A binder for this site on the DUF3658 domain-containing protein from Geobacteraceae has to satisfy a chemically mixed surface. Helices present charged and polar side chains among a few aliphatic ones, loops offer small polar residues and backbone groups, and a strand contributes a phenylalanine. The problem is to cover the nonpolar parts without leaving the polar ones short of partners. All structures here are predicted, and every effect on binding is a model's judgement of the interface, not a measurement.

The target sequence is: MTKKEEFQSDQPMTPEQRRMVDQLSERDIKEMDQALLSNASSEWCQVARIVTTTMIELDNGRGLPNVYFAERIEHLVREGVLESKEDLTRTRVSEVRFKTK

The starting binder, a nanobody of 126 residues, is: QVQLVESGGGLVQAGDSLRLSCAASGRTYRFQSDGWFRQALGKEREFVAVINWKGRLIYYTDSVKGRFTISRDNAKNTVYLQMNSLKPEDTAVYYCARSNEIVIPAELKEGEFDYWGQGTQVTVSS

Co-folded model of the target and the binder:
Amino acid sequence: MTKKEEFQSDQPMTPEQRRMVDQLSERDIKEMDQALLSNASSEWCQVARIVTTTMIELDNGRGLPNVYFAERIEHLVREGVLESKEDLTRTRVSEVRFKTK
Amino acid sequence: QVQLVESGGGLVQAGDSLRLSCAASGRTYRFQSDGWFRQALGKEREFVAVINWKGRLIYYTDSVKGRFTISRDNAKNTVYLQMNSLKPEDTAVYYCARSNEIVIPAELKEGEFDYWGQGTQVTVSS
């Protein structure tokens, strides 16, 4: 856990950011999840790299915060789509890959 | 709205190579995936290979790893399956398939694909 802070995922969302997230449709969220998954792989990948690449590709015109994208990654881990390198009981997710079964 | 047409099948000897092509026409989807399945006589259709829209996410069934290569040519809207070191066990009808969405390793089954070609026969004699 000697971690450099790779992005500001620890900060709570502002009320304005929360409102933007609350307005997302199921289609918006699905598109974001697919974009995140398109930047993952079967090899271990840093979450920060996946998030940054995805935000650039989507031209994050809504101004959604990187912490929300990181939360979507954690959701995909909980759903069993991705797996995390870290033990979830010990630290936040820093590296992920596709769960191969 | 999507049509997939396979070609390149035929009768070959064990050890030979074949290249299958899947020409696609119609609508494209941002996160689409293209794959190959095969069905041997009397068996269920099985997954062979898939390539996701960016060409980075490629998966193969274990029995073809190292022998088959999936690729795509976006300019021609065509997906290929290069089949080397063919074995009699590879004899099957090969189907091209497209999913409107990204396909992940846990979802490599026919139910996850939205469009299908008519199939091309590959027969490998010993």

Numbering runs sequentially along each chain and follows no antibody scheme. At the outset, the binder's CDR1 lies against the target helix bearing E31, Q34 and A35. CDR2 reaches target S38, N39, E57 and F98, while CDR3 stretches from target K30 to V81 and F98. Each trial modifies the incumbent, the best design so far, and is compared with it.

Trial 1 makes I102M+I104L in CDR3, and the predicted hold on the target is neither firmer nor looser. Binder M102 keeps the backbone hydrogen bond to target Q34 and still covers L37 and S38, trading side-chain packing against Q34 for F98. Binder L104 keeps target V81 but lets go of F98, so the two changes may roughly cancel. The salt bridge from binder R30 to target E31 also disappears, at no evident net cost. The starting design remains the incumbent.

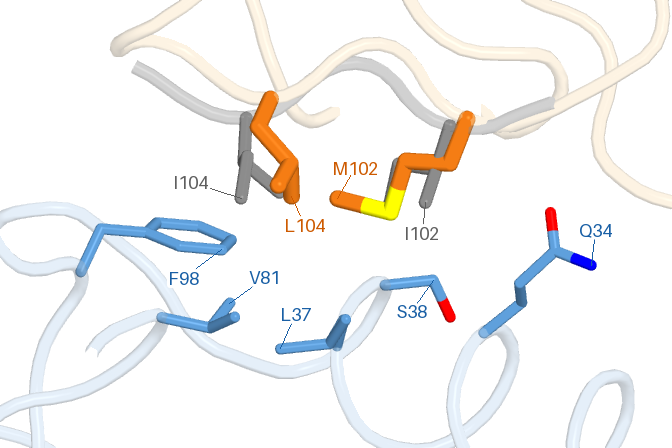
I102M+I104L beside target Q34, L37, S38, V81 and F98, with old side chains in gray, new ones in orange and target residues in blue. Each close-up shows one of several predicted models, with close polar atoms joined by dashes; the discussion ignores those that don't recur across predictions.

Trial 2 puts P105W into CDR3, and predicted affinity falls. The proline rests against target F98, whereas the tryptophan variant cannot be placed reliably, so its contacts are unknown. Proline is compact and restrains the backbone, and a bulky indole may upset both the fit and the shape of the loop. The proline stays.

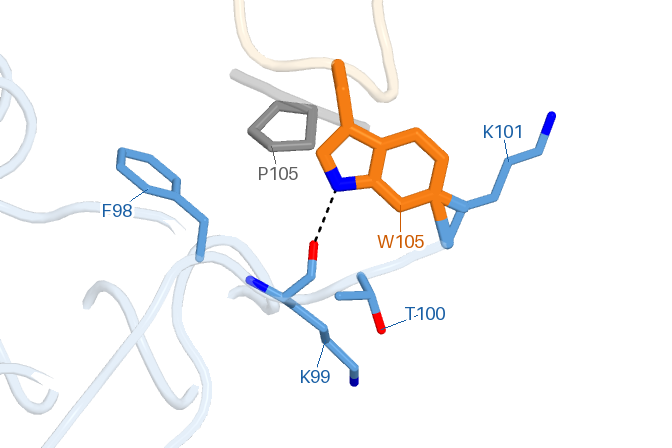
P105W with target F98, K99, T100 and K101.

With E101G introduced into CDR3 in trial 3, the modelled affinity drops. Binder E101 lies along target K30 and Q34 and forms a salt bridge with the lysine. Glycine can supply neither the charge nor the surface, which plausibly explains the loss, although the variant has no dependable binding geometry to inspect. It is set aside.

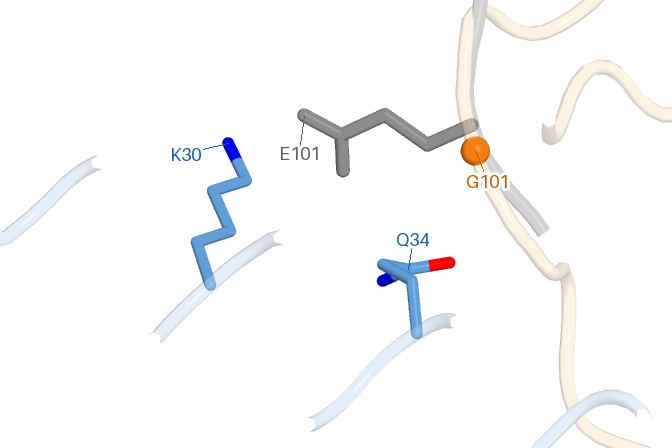
E101G with target K30 and Q34.

In trial 4, R30K+R56K, in CDR1 and CDR2 respectively, is predicted to make the nanobody bind no differently. At binder position 30, the salt bridge to target E31 gives way to a glancing contact with target L58. At position 56, the arginine only grazes target S38 and N39, and the lysine finds no lasting partner. Both substitutions preserve positive charge, which may matter more at this stage than a particular ion pair. The incumbent is unchanged.

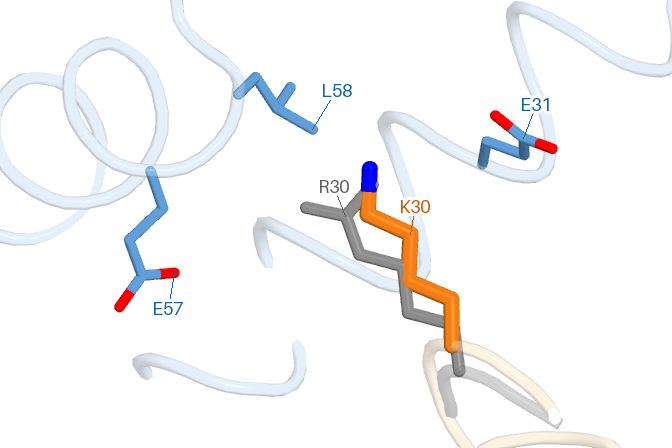
R30K with target E31, E57 and L58.

Trial 5 combines E101D+P105E in CDR3, and the computed grip is looser. No trustworthy pose emerges. Aspartate keeps the charge that pairs with target K30 but has a shorter reach, while glutamate puts a charge where proline met the ring of target F98. Either could be responsible, and neither is kept.

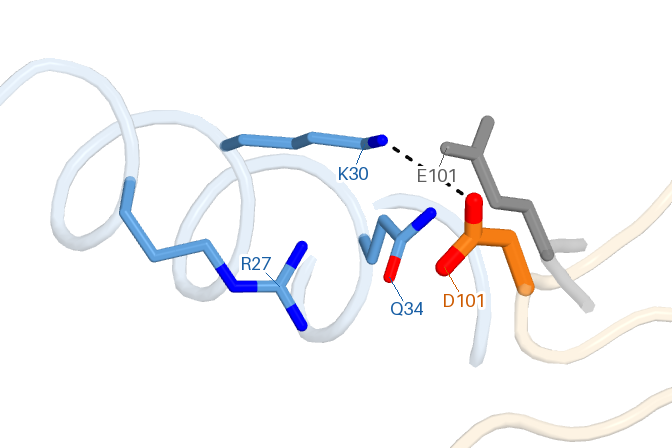
E101D with target R27, K30 and Q34.

For F31L in CDR1, trial 6, predicted affinity falls steeply. Binder F31 lies across target E31, Q34 and A35, and with leucine the complex is too uncertain to interpret. Since leucine is also hydrophobic, the likely requirement is the broad, flat face of the ring, which suits a helix surface where a small alanine leaves room. The phenylalanine is retained.

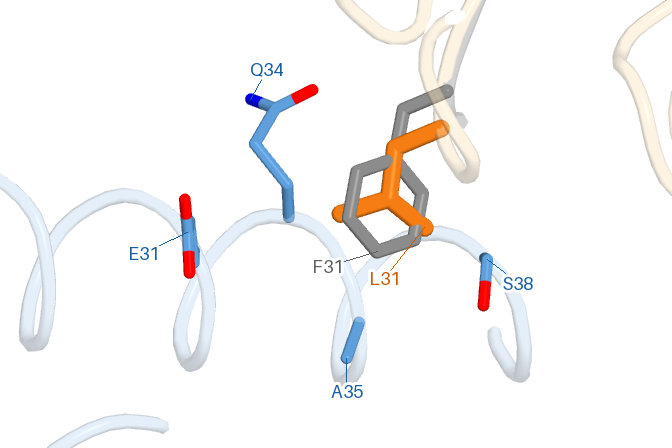
F31L with target E31, Q34, A35 and S38.

Trial 7 introduces R30Y+R56K into CDR1 and CDR2, and the expected affinity declines. The model settles on no convincing arrangement. R56K was tolerated alongside R30K, so suspicion falls on the tyrosine, which removes the positive charge facing target E31 and adds a rigid ring. The pair is dropped.

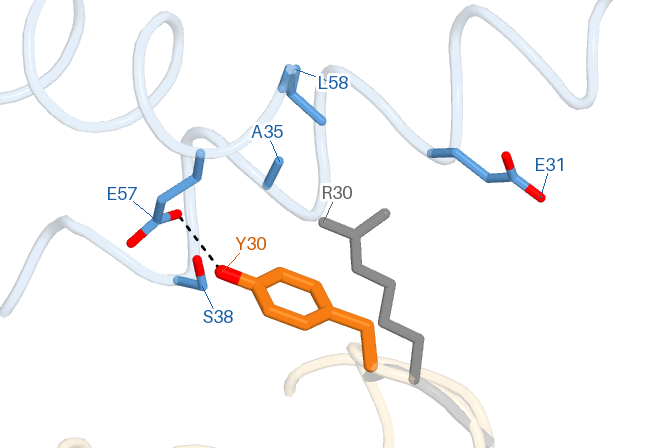
R30Y with target E31, A35, S38, E57 and L58.

In trial 8, I102V+E107R in CDR3 makes the nanobody a better predicted binder. Valine keeps the backbone hydrogen bond to target Q34 and the contacts with L37 and S38, giving up packing against Q34. Binder E107 had no consistent partner, and the arginine just brushes target E79 and V81, so the charge reversal may help at a distance by removing repulsion from E79.

The rest of the interface adjusts too. Binder F31 moves from target E31 toward S38, which binder W53 releases. Binder R56 gains a hydrogen bond to the backbone of target A40, and binder Y59 meets target F98. The credit cannot be divided between the substitutions, and both pass into the new incumbent.

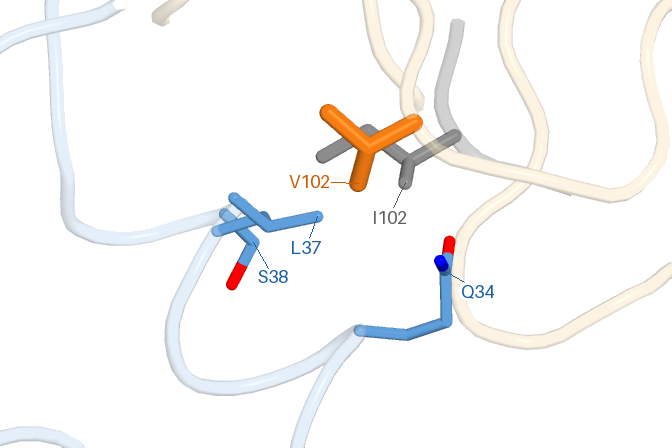
I102V with target Q34, L37 and S38.

Trial 9 tests R30I in CDR1, and the modelled hold is weaker. In this incumbent, binder R30 both pairs with target E31 and donates a hydrogen bond to the backbone of target E57. Isoleucine does neither and sustains no contact, and a new hydrogen bond from binder K54 to target S38 does not make up the difference. Taken with the lysine and tyrosine results, this suggests that the acidic patch favors a long, positive side chain. The arginine stays.

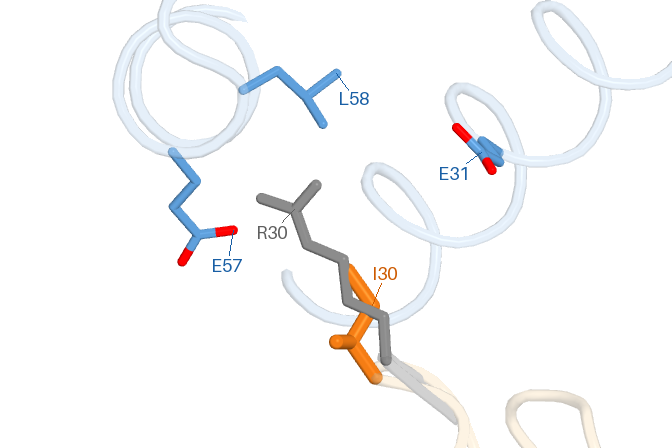
R30I with target E31, E57 and L58.

For trial 10, F31L+Y59S in CDR1 and CDR2, computed affinity drops sharply. Leucine still reaches target Q34 and A35 but not S38, and serine gives up the tyrosine's contact with target F98. Binder R30 and R56 lose their hydrogen bonds to the backbones of target E57 and S38 respectively, and binder E101 no longer lies along target K30. F31L was already very costly alone, so the serine's share is unclear. Both are discarded.

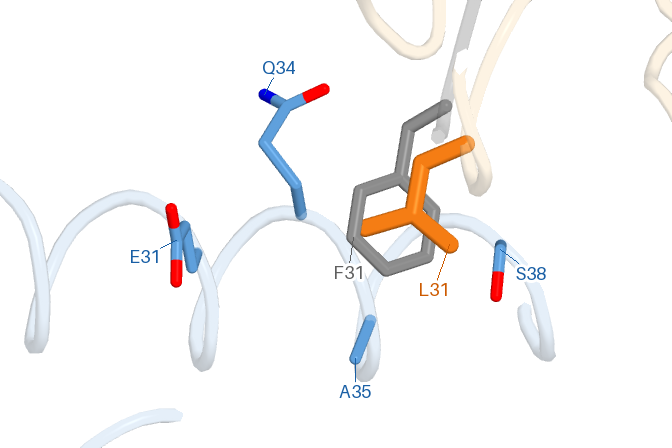
F31L with target E31, Q34, A35 and S38.

With R56G introduced into CDR2 in trial 11, predicted affinity rises. The arginine had been resting against target N39 and hydrogen bonding to the backbone of S38, N39 and A40. In its place, the glycine's own backbone bonds to target S41 and to the main chain of S42, and the backbone of binder I58 bonds to S42 as well. Glycine's small size and conformational freedom probably let the two loops meet directly, replacing bonds made by a long, flexible side chain.

Binder Y59 moves from target F98 to T100, and binder V102 picks up packing against target Q34. Binder I104 leaves target F98 and binder E101 loses its packing against target K30, though the salt bridge survives. This variant becomes the incumbent.

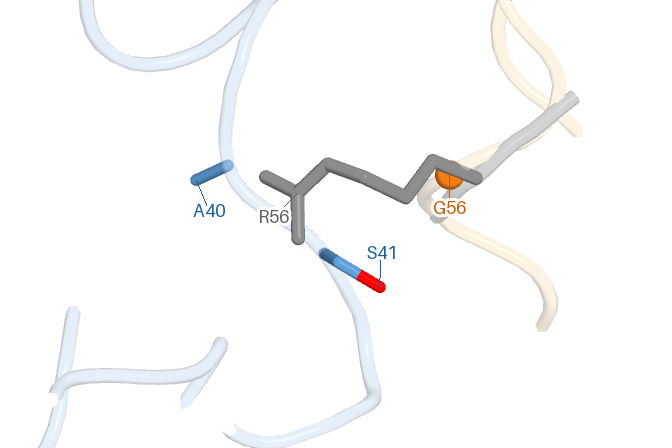
R56G with target A40 and S41, the old binder laid onto the new pose.

In trial 12, R30I+A106I, in CDR1 and CDR3, is predicted to make binding much worse. Position 30 again loses its links to target E31 and E57. Binder A106 only skims target K99 and K101, while the isoleucine sits against target T100. Binder K54, L57 and I104 gain packing against target S38, S41 and F98 respectively, but the backbone bonds from binder G56 and I58 to the target's S41–S42 loop all vanish. R30I was unfavorable alone, so this says little about A106I by itself. The incumbent stands.

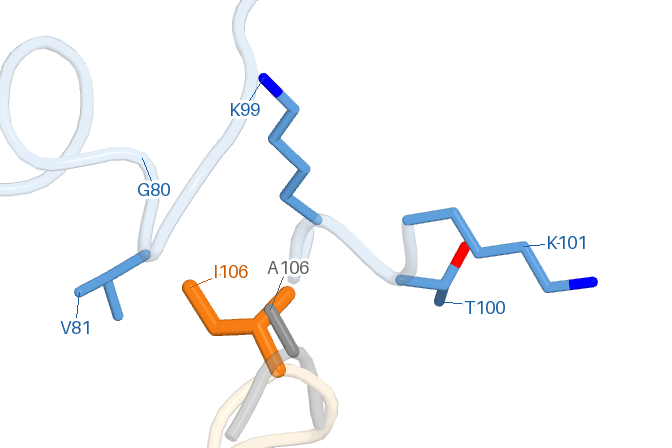
A106I with target G80, V81, K99, T100 and K101.

Trial 13 makes N52A+E101L in CDR2 and CDR3, and the predicted hold is far looser. Binder N52 has only slight contact with target L37 and S38, and alanine has none that persists. Leucine at 101 covers target K30 and Q34 but cannot form the salt bridge. The backbone bonds to target S41 and S42 are lost again, despite small gains for binder K54 and I104. The missing charge is one likely cause, and the asparagine may also help to shape CDR2. Neither substitution goes forward.

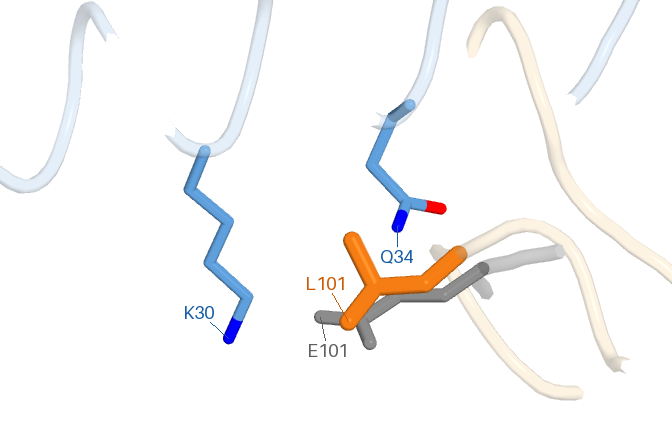
E101L with target K30 and Q34.

For V102G+A106L in CDR3, trial 14, expected affinity falls a long way. The variant cannot be positioned with any certainty. By now binder V102 nestles among target Q34, L37, S38 and F98, so glycine would leave a gap and could loosen the backbone that bonds to Q34. A contribution from the leucine at 106 cannot be excluded, and the incumbent is kept.

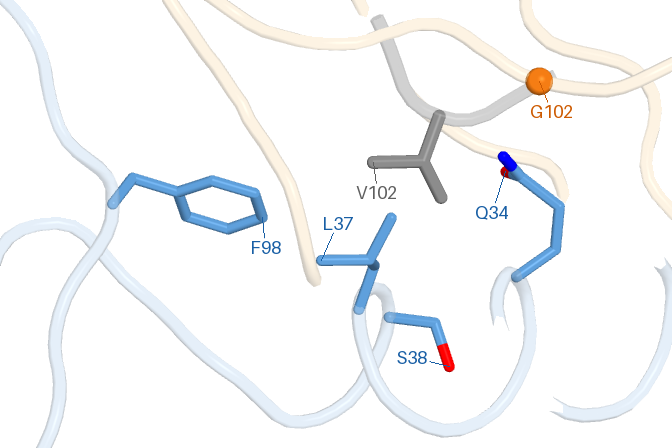
V102G with target Q34, L37, S38 and F98.

With L57D+E101Y introduced into CDR2 and CDR3 in trial 15, modelled affinity goes down. Aspartate keeps the leucine's contact with target F98 and adds S41, but a carboxylate is a poor partner for an aromatic face. Tyrosine covers target K30 and Q34 without the ion pair. Binder R30 and K54 also lose their salt bridges to target E31 and E57. New hydrogen bonds from binder K54 and Y59, and renewed packing by binder I104, apparently do not offset this weakening of the charged network. The pair is not retained.

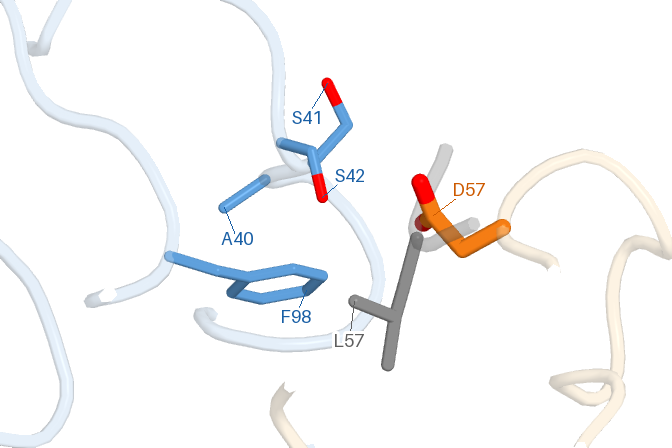
L57D with target A40, S41, S42 and F98.

In trial 16, R30S+G56V, in CDR1 and CDR2, makes the nanobody a far poorer predicted binder. Neither new residue stays in contact with the target, and the nanobody sits differently. The links to target E31 and E57 from position 30 go, as do the backbone bonds to target S41 and S42 and the contact between binder Y59 and target T100. A branched valine probably cannot follow glycine's close approach, but the loss of the arginine confounds that reading. The incumbent is unchanged.

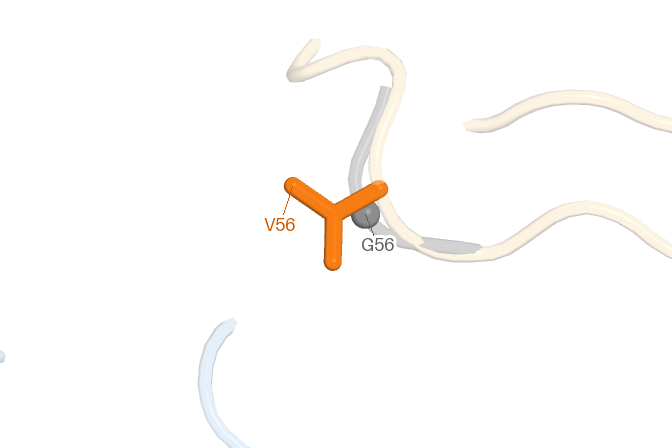
G56V, with the old binder laid onto the new pose and no target residue near enough to draw.

Trial 17 makes I104P+A106I in CDR3, and the computed hold on the target is firmer. Binder I104 touches target V81, whereas the proline meets both V81 and F98. The isoleucine at 106 now settles against target G80 and V81, and binder V102 gives up its packing against target Q34. Consecutive prolines at 104 and 105 may stiffen the loop and steer the isoleucine toward this nonpolar patch, rather than toward target T100 as in trial 12. Neither substitution is isolated, so the gain belongs to the pair, which enters the new incumbent.

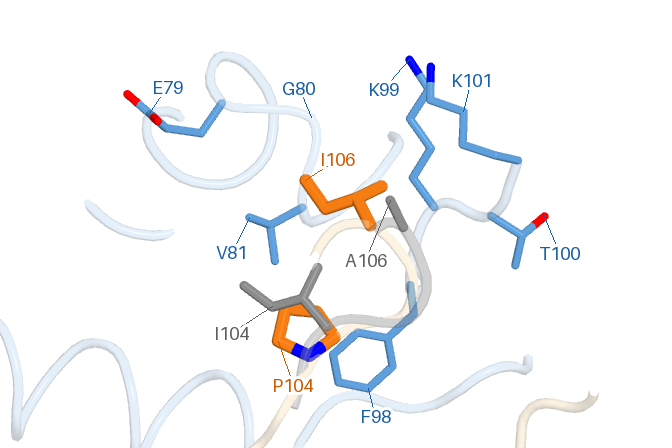
I104P+A106I with target E79, G80, V81, F98, K99, T100 and K101.

For K54R+Y59W in CDR2, trial 18, predicted affinity decreases. Arginine preserves the lysine's hydrogen bond to target N39 and salt bridge to target E57, and adds contact with S38. Tryptophan lies against target T100 just as tyrosine does. The contacts do not explain the loss, and the incumbent stands.

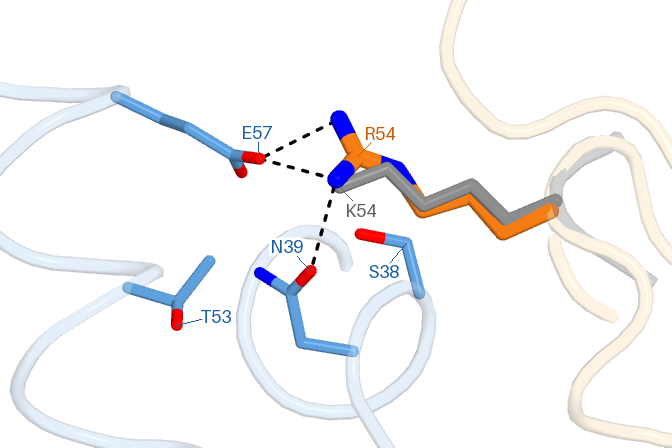
K54R with target S38, N39, T53 and E57.

The best design overall comes from trial 17 and carries R56G+I102V+I104P+A106I+E107R. It is predicted to bind far better than the starting nanobody, and its interface is modelled with confidence.

Its sequence is: QVQLVESGGGLVQAGDSLRLSCAASGRTYRFQSDGWFRQALGKEREFVAVINWKGGLIYYTDSVKGRFTISRDNAKNTVYLQMNSLKPEDTAVYYCARSNEVVPPIRLKEGEFDYWGQGTQVTVSS

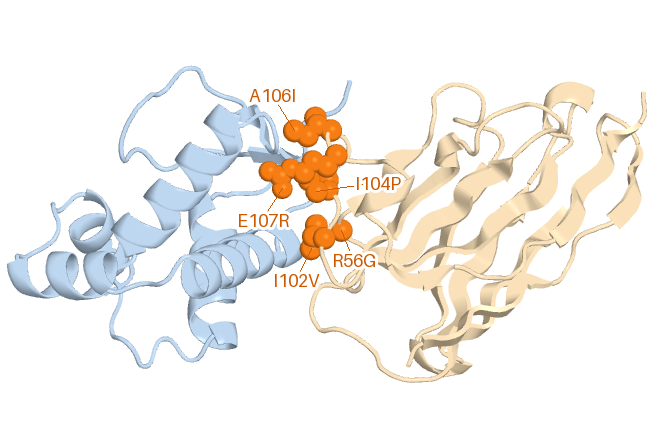
The whole final complex, with the target in pale blue, the binder in pale orange and side chains that differ from the start as orange spheres.

For this target, the predictions favor a binder that matches charges around the helices. That means arginine at binder position 30 for target E31 and the E57 backbone, lysine at 54 for target N39 and E57, and glutamate at 101 for target K30. Phenylalanine at 31 covers target Q34, A35 and S38. At the target's S41–S42 loop they favor backbone hydrogen bonds, with glycine at binder position 56 and the main chain of binder I58 alongside, while binder Y59 meets target T100.

The nonpolar surface formed by target L37, G80, V81 and F98 is best served in these models by binder L57, V102, P104, P105 and I106, with R107 near target E79, although the evidence for most of these comes from paired substitutions. The clearest things to avoid are an uncharged residue at 30, removal of the acid at 101, leucine in place of the ring at 31 and tryptophan at 105. More tentatively, the predictions also disfavor a branched residue at 56, glycine at 102 and enlarging 54 and 59 together.